# Substitutions in an antibody Fv against an interleukin-18-like protein

The target, interleukin-18-like protein from Callorhinchus milii: MCEKPEDVWELRPVAFHDGVLWLEAQETSDLVPDCVEKNKEQALILQNSELQVLTVWQETADEIEGEFRYLNRRQINAGEATFRLVSYKEAECSQNCGVTYADFPVSFVVDVDSKTYMVSCSKSNIIEFKEASVPQRIDGSQKHVVFYRRTVGSKYMRYESVLRPGWFLCTEKDGELHRLTLKHVSLDTDETVMFLNISK

The starting Fv: VH: EVQLVESGGVLVKPGGSLKLSCAASGFTLGHRALSWVRQTPEKRLEWVATISTKGDSTYYTDDVKGRFTVSRDNARNNLFLQMSHLRSEDTGIYYCSRLVRGFPDYFWGRGTTLTVSS VL: DIQMTQSPTSLSVSVGETVTITCRISENVNKKLAWYQQKEGKSPQLLVYAADLLQDGVPSRFSGSGSGTQYSLKINSLQSEDFGNYYCQHYLTDPVTFGGGTKVEIK

Computed backbone of the complex, before any changes:
Amino acid sequence: MCEKPEDVWELRPVAFHDGVLWLEAQETSDLVPDCVEKNKEQALILQNSELQVLTVWQETADEIEGEFRYLNRRQINAGEATFRLVSYKEAECSQNCGVTYADFPVSFVVDVDSKTYMVSCSKSNIIEFKEASVPQRIDGSQKHVVFYRRTVGSKYMRYESVLRPGWFLCTEKDGELHRLTLKHVSLDTDETVMFLNISK
Amino acid sequence: EVQLVESGGVLVKPGGSLKLSCAASGFTLGHRALSWVRQTPEKRLEWVATISTKGDSTYYTDDVKGRFTVSRDNARNNLFLQMSHLRSEDTGIYYCSRLVRGFPDYFWGRGTTLTVSS
Amino acid sequence: DIQMTQSPTSLSVSVGETVTITCRISENVNKKLAWYQQKEGKSPQLLVYAADLLQDGVPSRFSGSGSGTQYSLKINSLQSEDFGNYYCQHYLTDPVTFGGGTKVEIK
């Protein structure tokens, strides 16, 4: 199936008036699992527009937390800030759609103390790091770990939540603390939702 | 400016009770786990208790279990240590701190002094 | 609990001398090791983390080294403001534990 997951509609007639058939679009289903599948993984340092790097650690036995911090090259090379960016692609079976993704769905994965965590958006627009296995295919139940990567200018990216359209990954400043969260964005110039590209 | 300010330390007789407070400014307490650490008169540093970000998990060193209760009020940016059945070995300076495993960066308060003496 | 043995317990030194403090640990902490300085009447202040990374604002005369079960803090050309107590601390697992401290005092 080649249709975009959230754009699959059925049409049903609702009226015939003045020689015109009026139709209503209905959402038919959640994402089709075969439409989007894992493509590749890349190592990345998630760095915001102020050059702070997201670090993630086990804060208590039951909590994983993240904070943007200034790290020098030695700290980065110690590997404490390395994420895996998992990209997804349109499945081969979808070639009949004629639709190409301009935006690439991605997930952010980090290993902490030998366990795997994913950046996850909750229904209340809170970002969490949740223990999970990296999915091979994305369906409607997995929107919480998927973001659309969108290029801004020549060097920045924004990451829009698939679960919460219009909401982007963001650096939130609270005094000296800088946390990863979600923010509703109406302006393309908001620098708090901008992140640098993956290091080559 | 991030600050952690402890208060409530006084002279207390053995067997007594006391509540220590830690007020935070410059950041929101509800974004981090927090710990109580004490320094004995011999200048040894000892972890006492940790409370999770939301306050739903608490952790204690063995010799204070059942006597001390750590709690937090995130709406008012306060951390507390309720102590009962105090002993002379509880004497020391009590600090609140971001001292947790896995994170390399630590904030410490200024400390509040508890003396347990007859 | 991870046992941490800090040596020496005290040092008497003059300004300008070089000081080395060691921390021996009962098991490998994989460089999850911090050093703190505590001046009289003050709270502990972080100097070094991850065994050898200086905290922002710490003078370059301080350096950390080591791996596995043995770590060191070195103070080159000690200054008058460097007198005080020094502690190592691991943050590998719960509970975090501290070394017994090293008092650095003027000769």

The site centred on acidic strands and a loop running from Thr55 to Arg69. On one side lay a helix bearing Arg74, Gln75 and Ala78, followed by Glu80, and on the other the segment from Asp174 to Arg179.

Binder residues carry the prefix H: or L: for the heavy or light chain, and target residues have none. Numbering is sequential along each chain. All structures and binding effects here were computed, not observed experimentally.

## Variant 1: H:R98E and L:Y49F

With H:R98E and L:Y49F on the binder, predicted affinity fell far below that of the starting design, the first running best. H:Arg98 had only grazed Leu177, while the framework residue L:Tyr49 had hydrogen-bonded to Gln75. The variant could not be placed reliably on the target. Reversing a charge near an acidic surface and removing a bonding hydroxyl were both plausible causes.

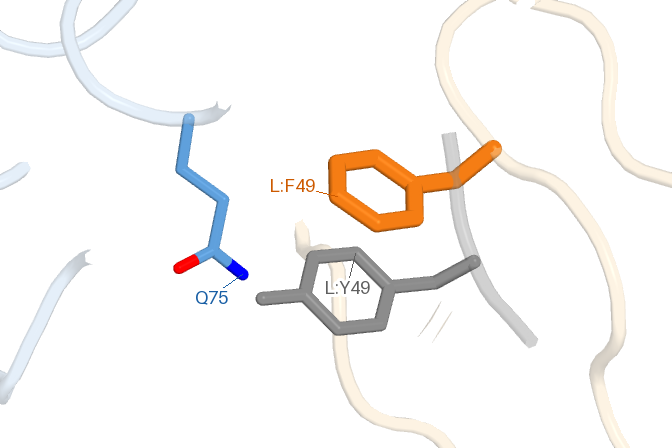
L:Y49F beside Gln75, with the old side chain in gray, the new one in orange and the target in blue. Dashes in these pictures mark polar contacts in a single prediction; only those that persist from model to model count as bonds in the text.

## Variant 2: H:R32Y and L:L53I

In the modelling, H:R32Y with L:L53I appeared to compromise binding severely. H:Arg32, in CDR-H1, had lain against Glu59 and formed salt bridges with it and Glu67, and L:Leu53 had rested on Arg74. No dependable complex emerged. Tyrosine cannot replace a positive charge, making it the likelier culprit, though the pair left that open.

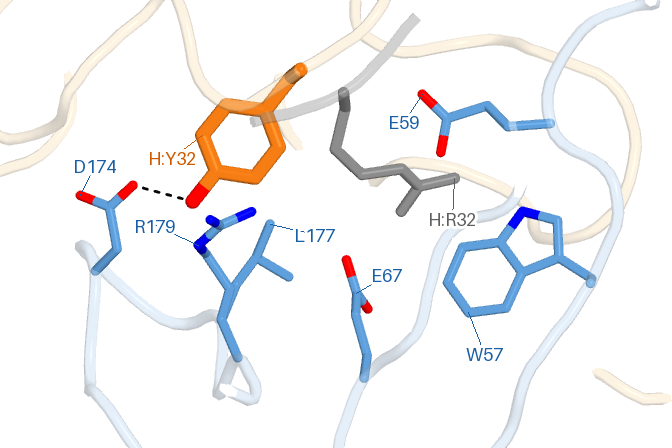
H:R32Y among Trp57, Glu59, Glu67, Asp174, Leu177 and Arg179.

## Variant 3: H:R32L

Carrying H:R32L alone, the binder was predicted to bind far worse than the running best. Leucine kept some of arginine's aliphatic bulk but offered nothing to the carboxylates of Glu59 and Glu67, and the binding mode became uncertain. Hydrophobic surface was apparently no replacement for those salt bridges.

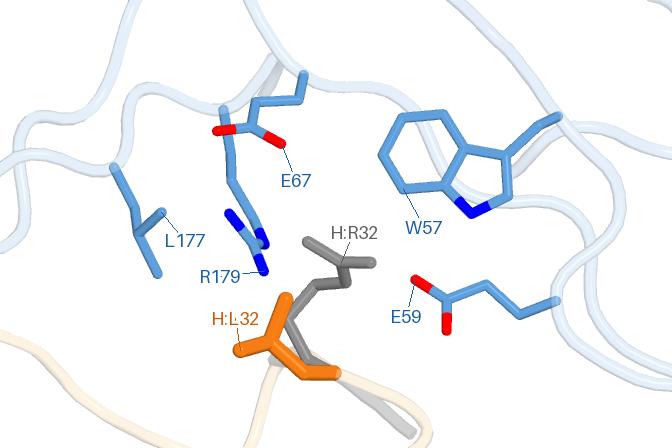
H:R32L with Trp57, Glu59, Glu67, Leu177 and Arg179.

## Variant 4: H:R32S

The H:R32S variant had a much lower computed affinity than the running best. Serine is polar, but short and neutral, and again the Fv found no convincing position. Taken with leucine, this suggested that the glutamates needed arginine's charge, its reach, or both.

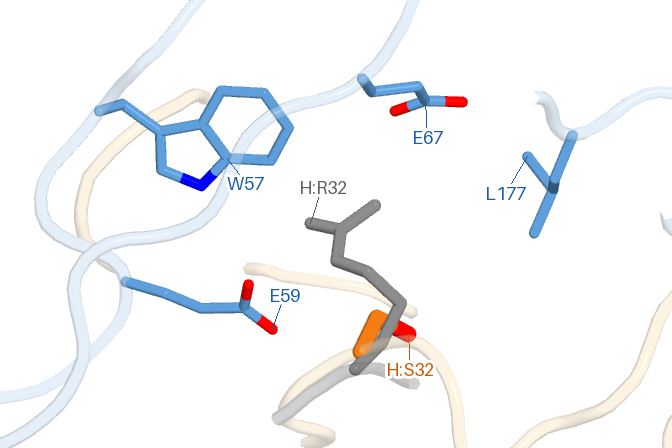
H:R32S near Trp57, Glu59, Glu67 and Leu177.

## Variant 5: H:G26D and H:Y59R

Together, H:G26D and H:Y59R appeared to weaken modelled binding drastically. H:Gly26 had brushed Glu176, and H:Tyr59 in CDR-H2 had covered Thr60 and Ala61 while hydrogen-bonding to Asp62. The new complex was too uncertain to interpret. Aspartate may have repelled Glu176, or arginine may have fitted the target loop less well than a flat ring.

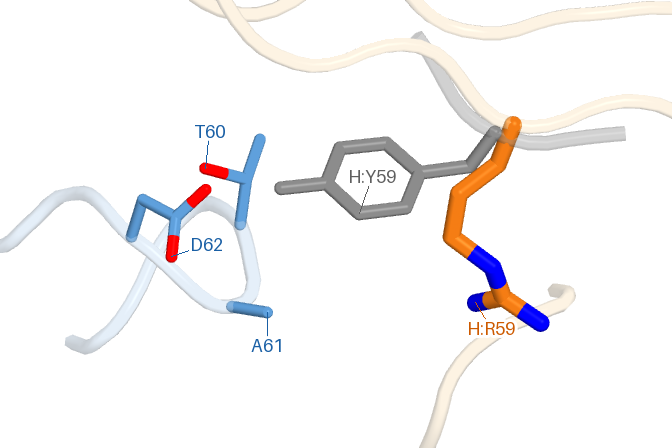
H:Y59R beside Thr60, Ala61 and Asp62.

## Variant 6: H:T28I and H:T53S

Carrying H:T28I and H:T53S, the binder was expected to bind better than the running best. H:Thr28 had hydrogen-bonded to Asp174; isoleucine packed against that residue and bonded to it through the backbone. H:Ser53 kept threonine's backbone and side-chain hydrogen bonds to Glu63 while giving up its packing there. An unfavourable approach of H:Asp56 to Glu63 also disappeared.

The gain may have come from better CDR-H1 packing or from eased repulsion at CDR-H2. Both substitutions were carried forward.

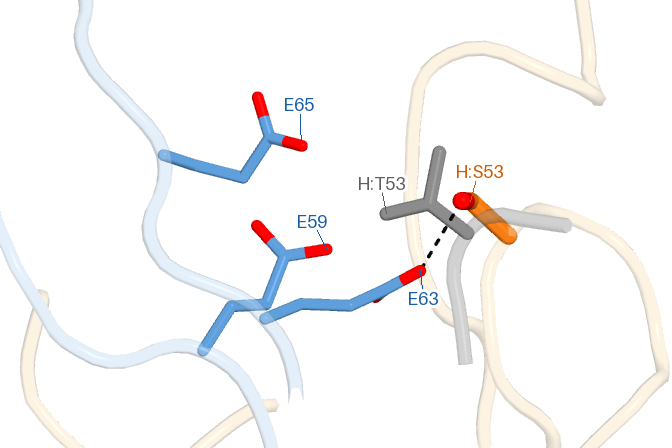
H:T53S with Glu59, Glu63 and Glu65.

## Variant 7: H:G55K and L:L53I

With H:G55K and L:L53I, predicted affinity rose above the running best. H:Gly55 had made no persistent contact, whereas lysine hydrogen-bonded to the backbone of Asp62 and, through its own backbone, to Glu63. Nearby, H:Ser52 gained packing on Thr60 and Glu63 and a hydrogen bond to the latter. L:Ile53 lay against Arg74 and Gln75, as leucine had.

The new contacts pointed to CDR-H2, where a positive charge should suit the acidic loop, but neither substitution was tested alone. Both were kept, and the tolerance of L:Ile53 here further implicated H:R32Y in variant 2.

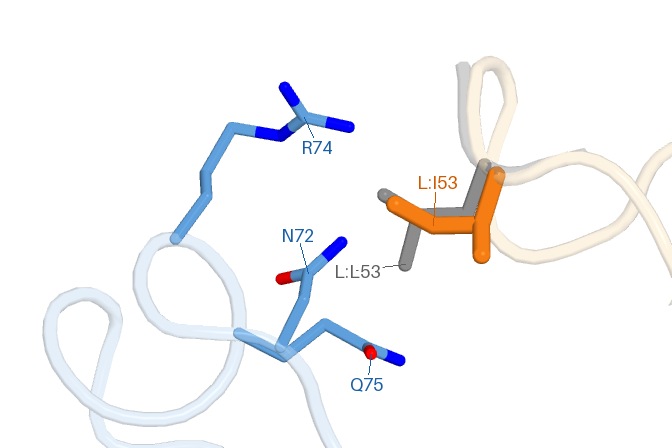
L:L53I beside Asn72, Arg74 and Gln75.

## Variant 8: H:R32N and H:S53N

The calculations suggested that H:R32N with H:S53N badly compromised binding. In the running best, H:Arg32 lay against Trp57, Glu59 and Leu177 and paired with Glu59 and Glu67, while H:Ser53 hydrogen-bonded to Glu63. No trustworthy arrangement was found with the asparagines. Since losing the arginine had been enough before, this said little about position H:53.

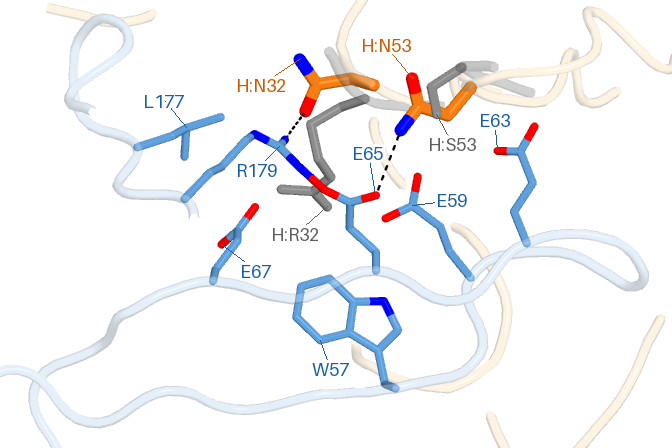
H:R32N and H:S53N with Trp57, Glu59, Glu63, Glu65, Glu67, Leu177 and Arg179.

## Variant 9: H:R32M and H:Y59M

Bearing H:R32M and H:Y59M, the binder was predicted to bind much more weakly than the running best, and its placement was unresolved. Methionine approaches arginine's length but cannot form its salt bridges, nor could it reproduce the hydroxyl bond from H:Tyr59 to Asp62. The result fitted a need for charge at H:32, though the second substitution clouded that reading.

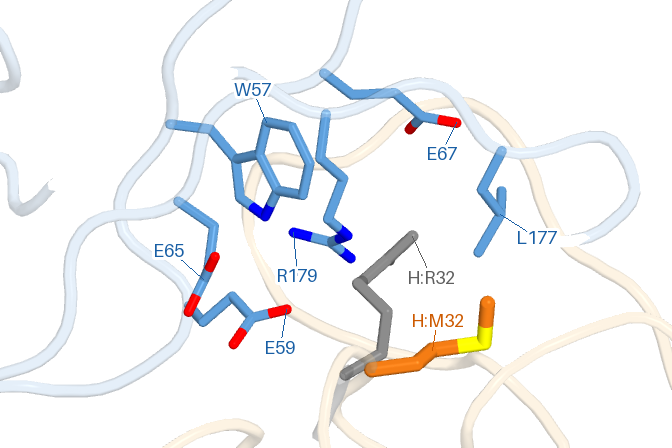
H:R32M among Trp57, Glu59, Glu65, Glu67, Leu177 and Arg179.

## Variant 10: H:P104G

The H:P104G variant improved on the running best in computed affinity. Neither proline nor glycine at this CDR-H3 position touched the target consistently, so the effect seemed indirect. H:Val100 gained packing on Trp57, H:Arg101 a backbone hydrogen bond to Glu59, and H:His31 packing on Leu177. Meanwhile H:Val2 left Glu176, and H:Ile28 lost its hold on Asp174.

Removing proline's backbone constraint probably let CDR-H3 settle better against the strand. The substitution was carried forward.

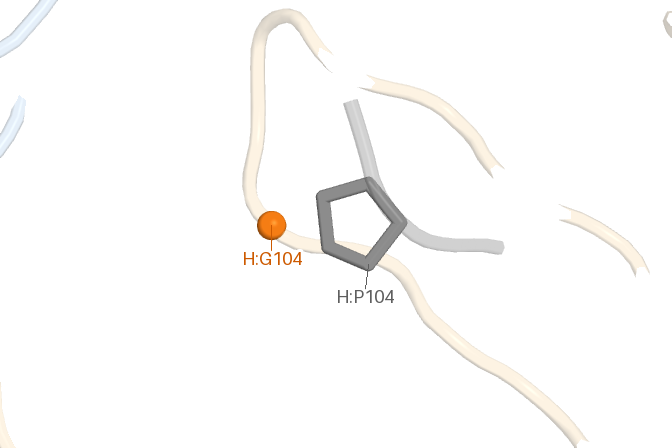
H:P104G, with no target residue close enough to be drawn.

## Variant 11: H:D105E and L:D52N

In the predictions, H:D105E with L:D52N appeared about neutral, and the running best stayed. H:Glu105 preserved aspartate's salt bridge with Arg69 despite its extra methylene. L:Asn52 kept the backbone hydrogen bond to Arg74, which needs no side-chain charge. Retaining both interactions plausibly explained the tolerance.

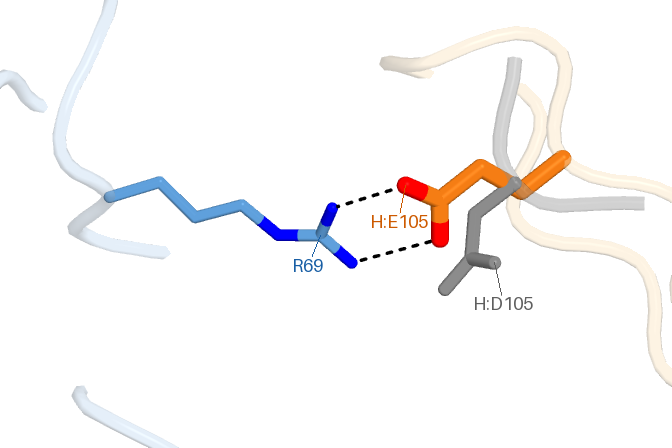
H:D105E beside Arg69.

## Variant 12: H:F103Y

Carrying H:F103Y, the binder was expected to bind worse than the running best. H:Phe103 had sat against Thr55, Trp57, Glu67, Arg69 and Leu71. Tyrosine added a hydrogen bond to Glu67 but lost Thr55 and Leu71. The salt bridge from H:Asp105 to Arg69 went too, as did a repulsive approach of H:Arg32 to Arg69. Satisfying the hydroxyl may have drawn the ring off its seat, costing more than the bond returned.

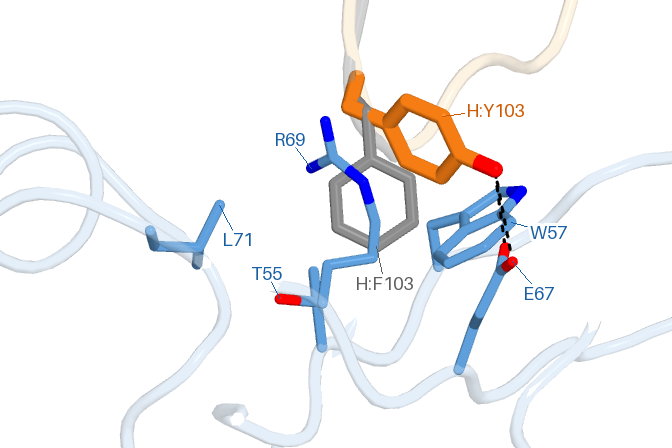
H:F103Y among Thr55, Trp57, Glu67, Arg69 and Leu71.

## Variant 13: H:I28P

With H:I28P, predicted affinity dropped below the running best. Isoleucine had by now only skimmed Asp174, Gly175 and Glu176, and proline made no lasting contact. Packing of H:His31 on Asp174 and H:Val100 on Trp57 was lost, along with the hydrogen bond from H:Ser52 to Glu63. Glu59 gained a backbone bond from H:Ala33 and a salt bridge from H:Arg98, apparently without compensating. Proline may have reshaped CDR-H1 and disturbed the neighbouring loops.

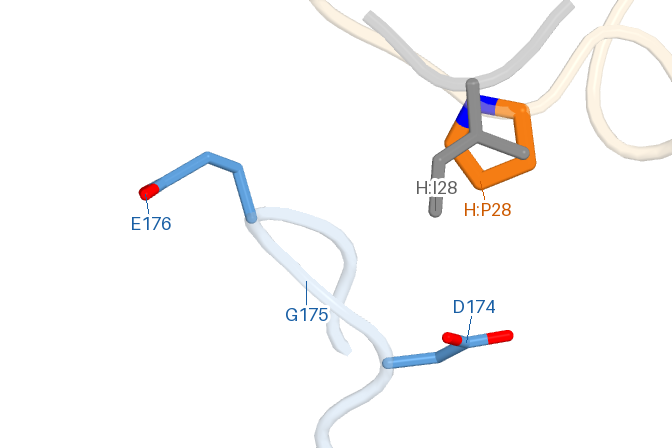
H:I28P near Asp174, Gly175 and Glu176.

## Variant 14: H:G102Y and L:I53M

As modelled, H:G102Y with L:I53M appeared to impair binding. H:Gly102 had scarcely met the target, whereas tyrosine hydrogen-bonded to Thr55 and lay against Thr55, Trp57 and Arg69. L:Met53 kept Arg74 and Gln75 but lost Ala78. Elsewhere, H:Ala33 and H:Arg98 engaged Glu59 and H:Tyr59 bonded to the Asp62 backbone, while H:His31 lost packing on Asp174 and H:Ser52 lost its packing on Thr60 and its bond to Glu63.

The bulky ring may have displaced neighbouring loops, but the contacts did not clearly explain the decline or assign it to either substitution.

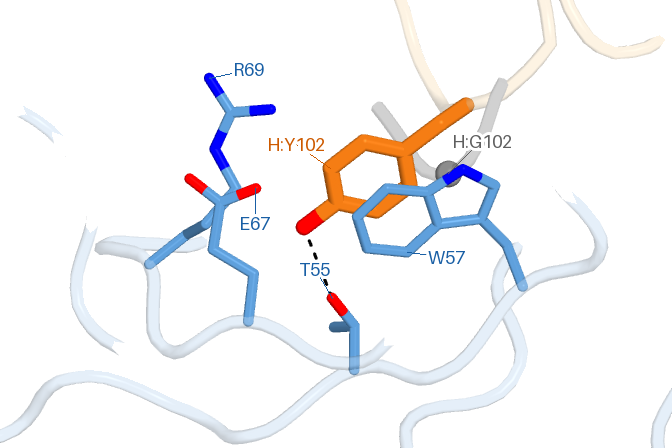
H:G102Y with Thr55, Trp57, Glu67 and Arg69.

## Variant 15: H:V100M and H:R101L

Carrying H:V100M and H:R101L, the binder was predicted to bind far worse than the running best. H:Val100 had packed on Trp57, and H:Arg101 had lain along Glu59, hydrogen-bonding to it. The Fv shifted on the target: methionine found no stable partner, leucine merely grazed Val32, and H:His31 lost Asp174. A larger residue at H:100 or the loss of arginine's polar head could each have unseated CDR-H3.

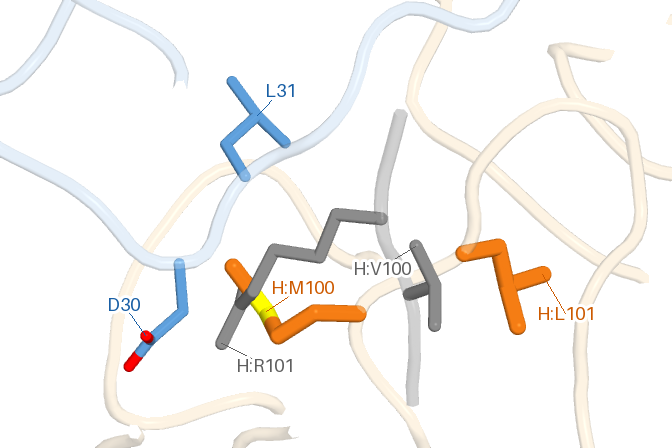
H:R101L and H:V100M near Asp30 and Leu31, with the old binder laid onto the new pose.

## Variant 16: H:F27Y and H:V100E

The variant with H:F27Y and H:V100E fell far short of the running best in computed affinity. H:Phe27 had rested on Glu176 and H:Val100 on Trp57, and neither replacement held a contact. CDR-H2 lost interactions with Thr60, Glu63 and Glu65, while H:Phe103 picked up Glu80 and H:Ala33 bonded to Glu59. Glutamate seemed poorly suited to an indole flanked by acids, although the tyrosine may have contributed.

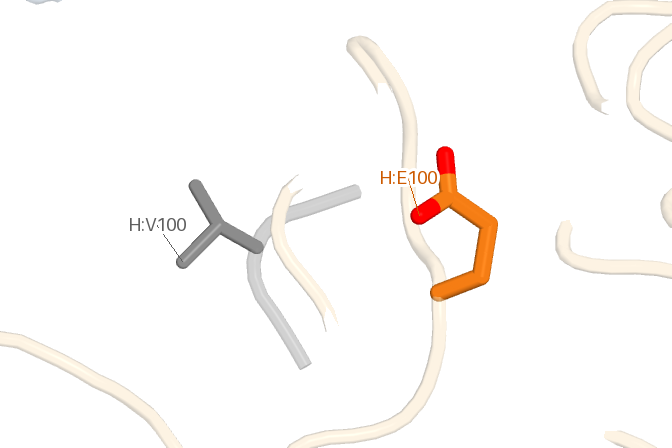
H:V100E, with the old binder laid onto the new pose and no target residue close enough to be drawn.

## Variant 17: L:V29I

By prediction, L:V29I left binding essentially unchanged and was not retained. Neither valine nor isoleucine at this CDR-L1 position engaged the target steadily, so the extra methyl group presumably had little to affect.

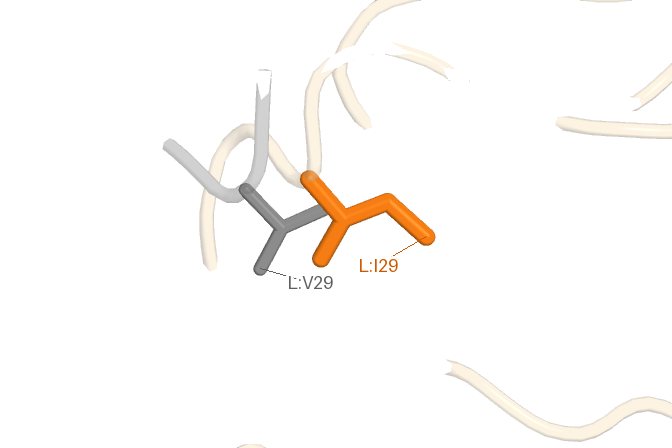
L:V29I, with no target residue close enough to be drawn.

## The best design and what the target wanted

The overall best was variant 10, combining H:T28I, H:T53S, H:G55K, H:P104G and L:L53I. It was predicted to bind far better than the start, with a confidently modelled interface.

Its sequence: VH: EVQLVESGGVLVKPGGSLKLSCAASGFILGHRALSWVRQTPEKRLEWVATISSKKDSTYYTDDVKGRFTVSRDNARNNLFLQMSHLRSEDTGIYYCSRLVRGFGDYFWGRGTTLTVSS VL: DIQMTQSPTSLSVSVGETVTITCRISENVNKKLAWYQQKEGKSPQLLVYAADILQDGVPSRFSGSGSGTQYSLKINSLQSEDFGNYYCQHYLTDPVTFGGGTKVEIK

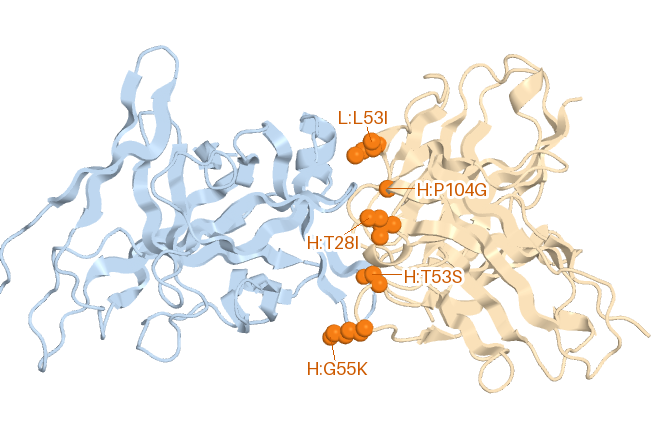
The final complex, with the target in pale blue, the binder in pale orange and side chains that differ from the start as orange spheres.

The predictions favoured positive charges and hydrogen-bond donors facing the acidic strands. The clearest case was H:Arg32, salt-bridged to Glu67 in the final model, for which no replacement tried held up. H:Arg101 bonded to Glu59, and CDR-H2 met Asp62, Glu63 and Glu65 with H:Ser52, H:Ser53, H:Lys54, H:Lys55, H:Ser57 and H:Tyr59.

Around Trp57, they favoured compact nonpolar packing from H:Val100 and H:Phe103, with flexible glycine at H:104 and either acid at H:105 to pair with Arg69. At the edges, H:His31 hydrogen-bonded to Asp174 and Glu176, L:Lys32 paired with Glu80 and Asp113, and L:Tyr49 and L:Ile53 held the helix, though these were not tested individually.

The single substitutions argued against neutralising H:32, adding a hydroxyl at H:103 or placing proline at H:28. More tentatively, the paired ones argued against new acids at H:26, H:98 or H:100, extra bulk at H:100 or H:102, and giving up H:Tyr59 or H:Arg101.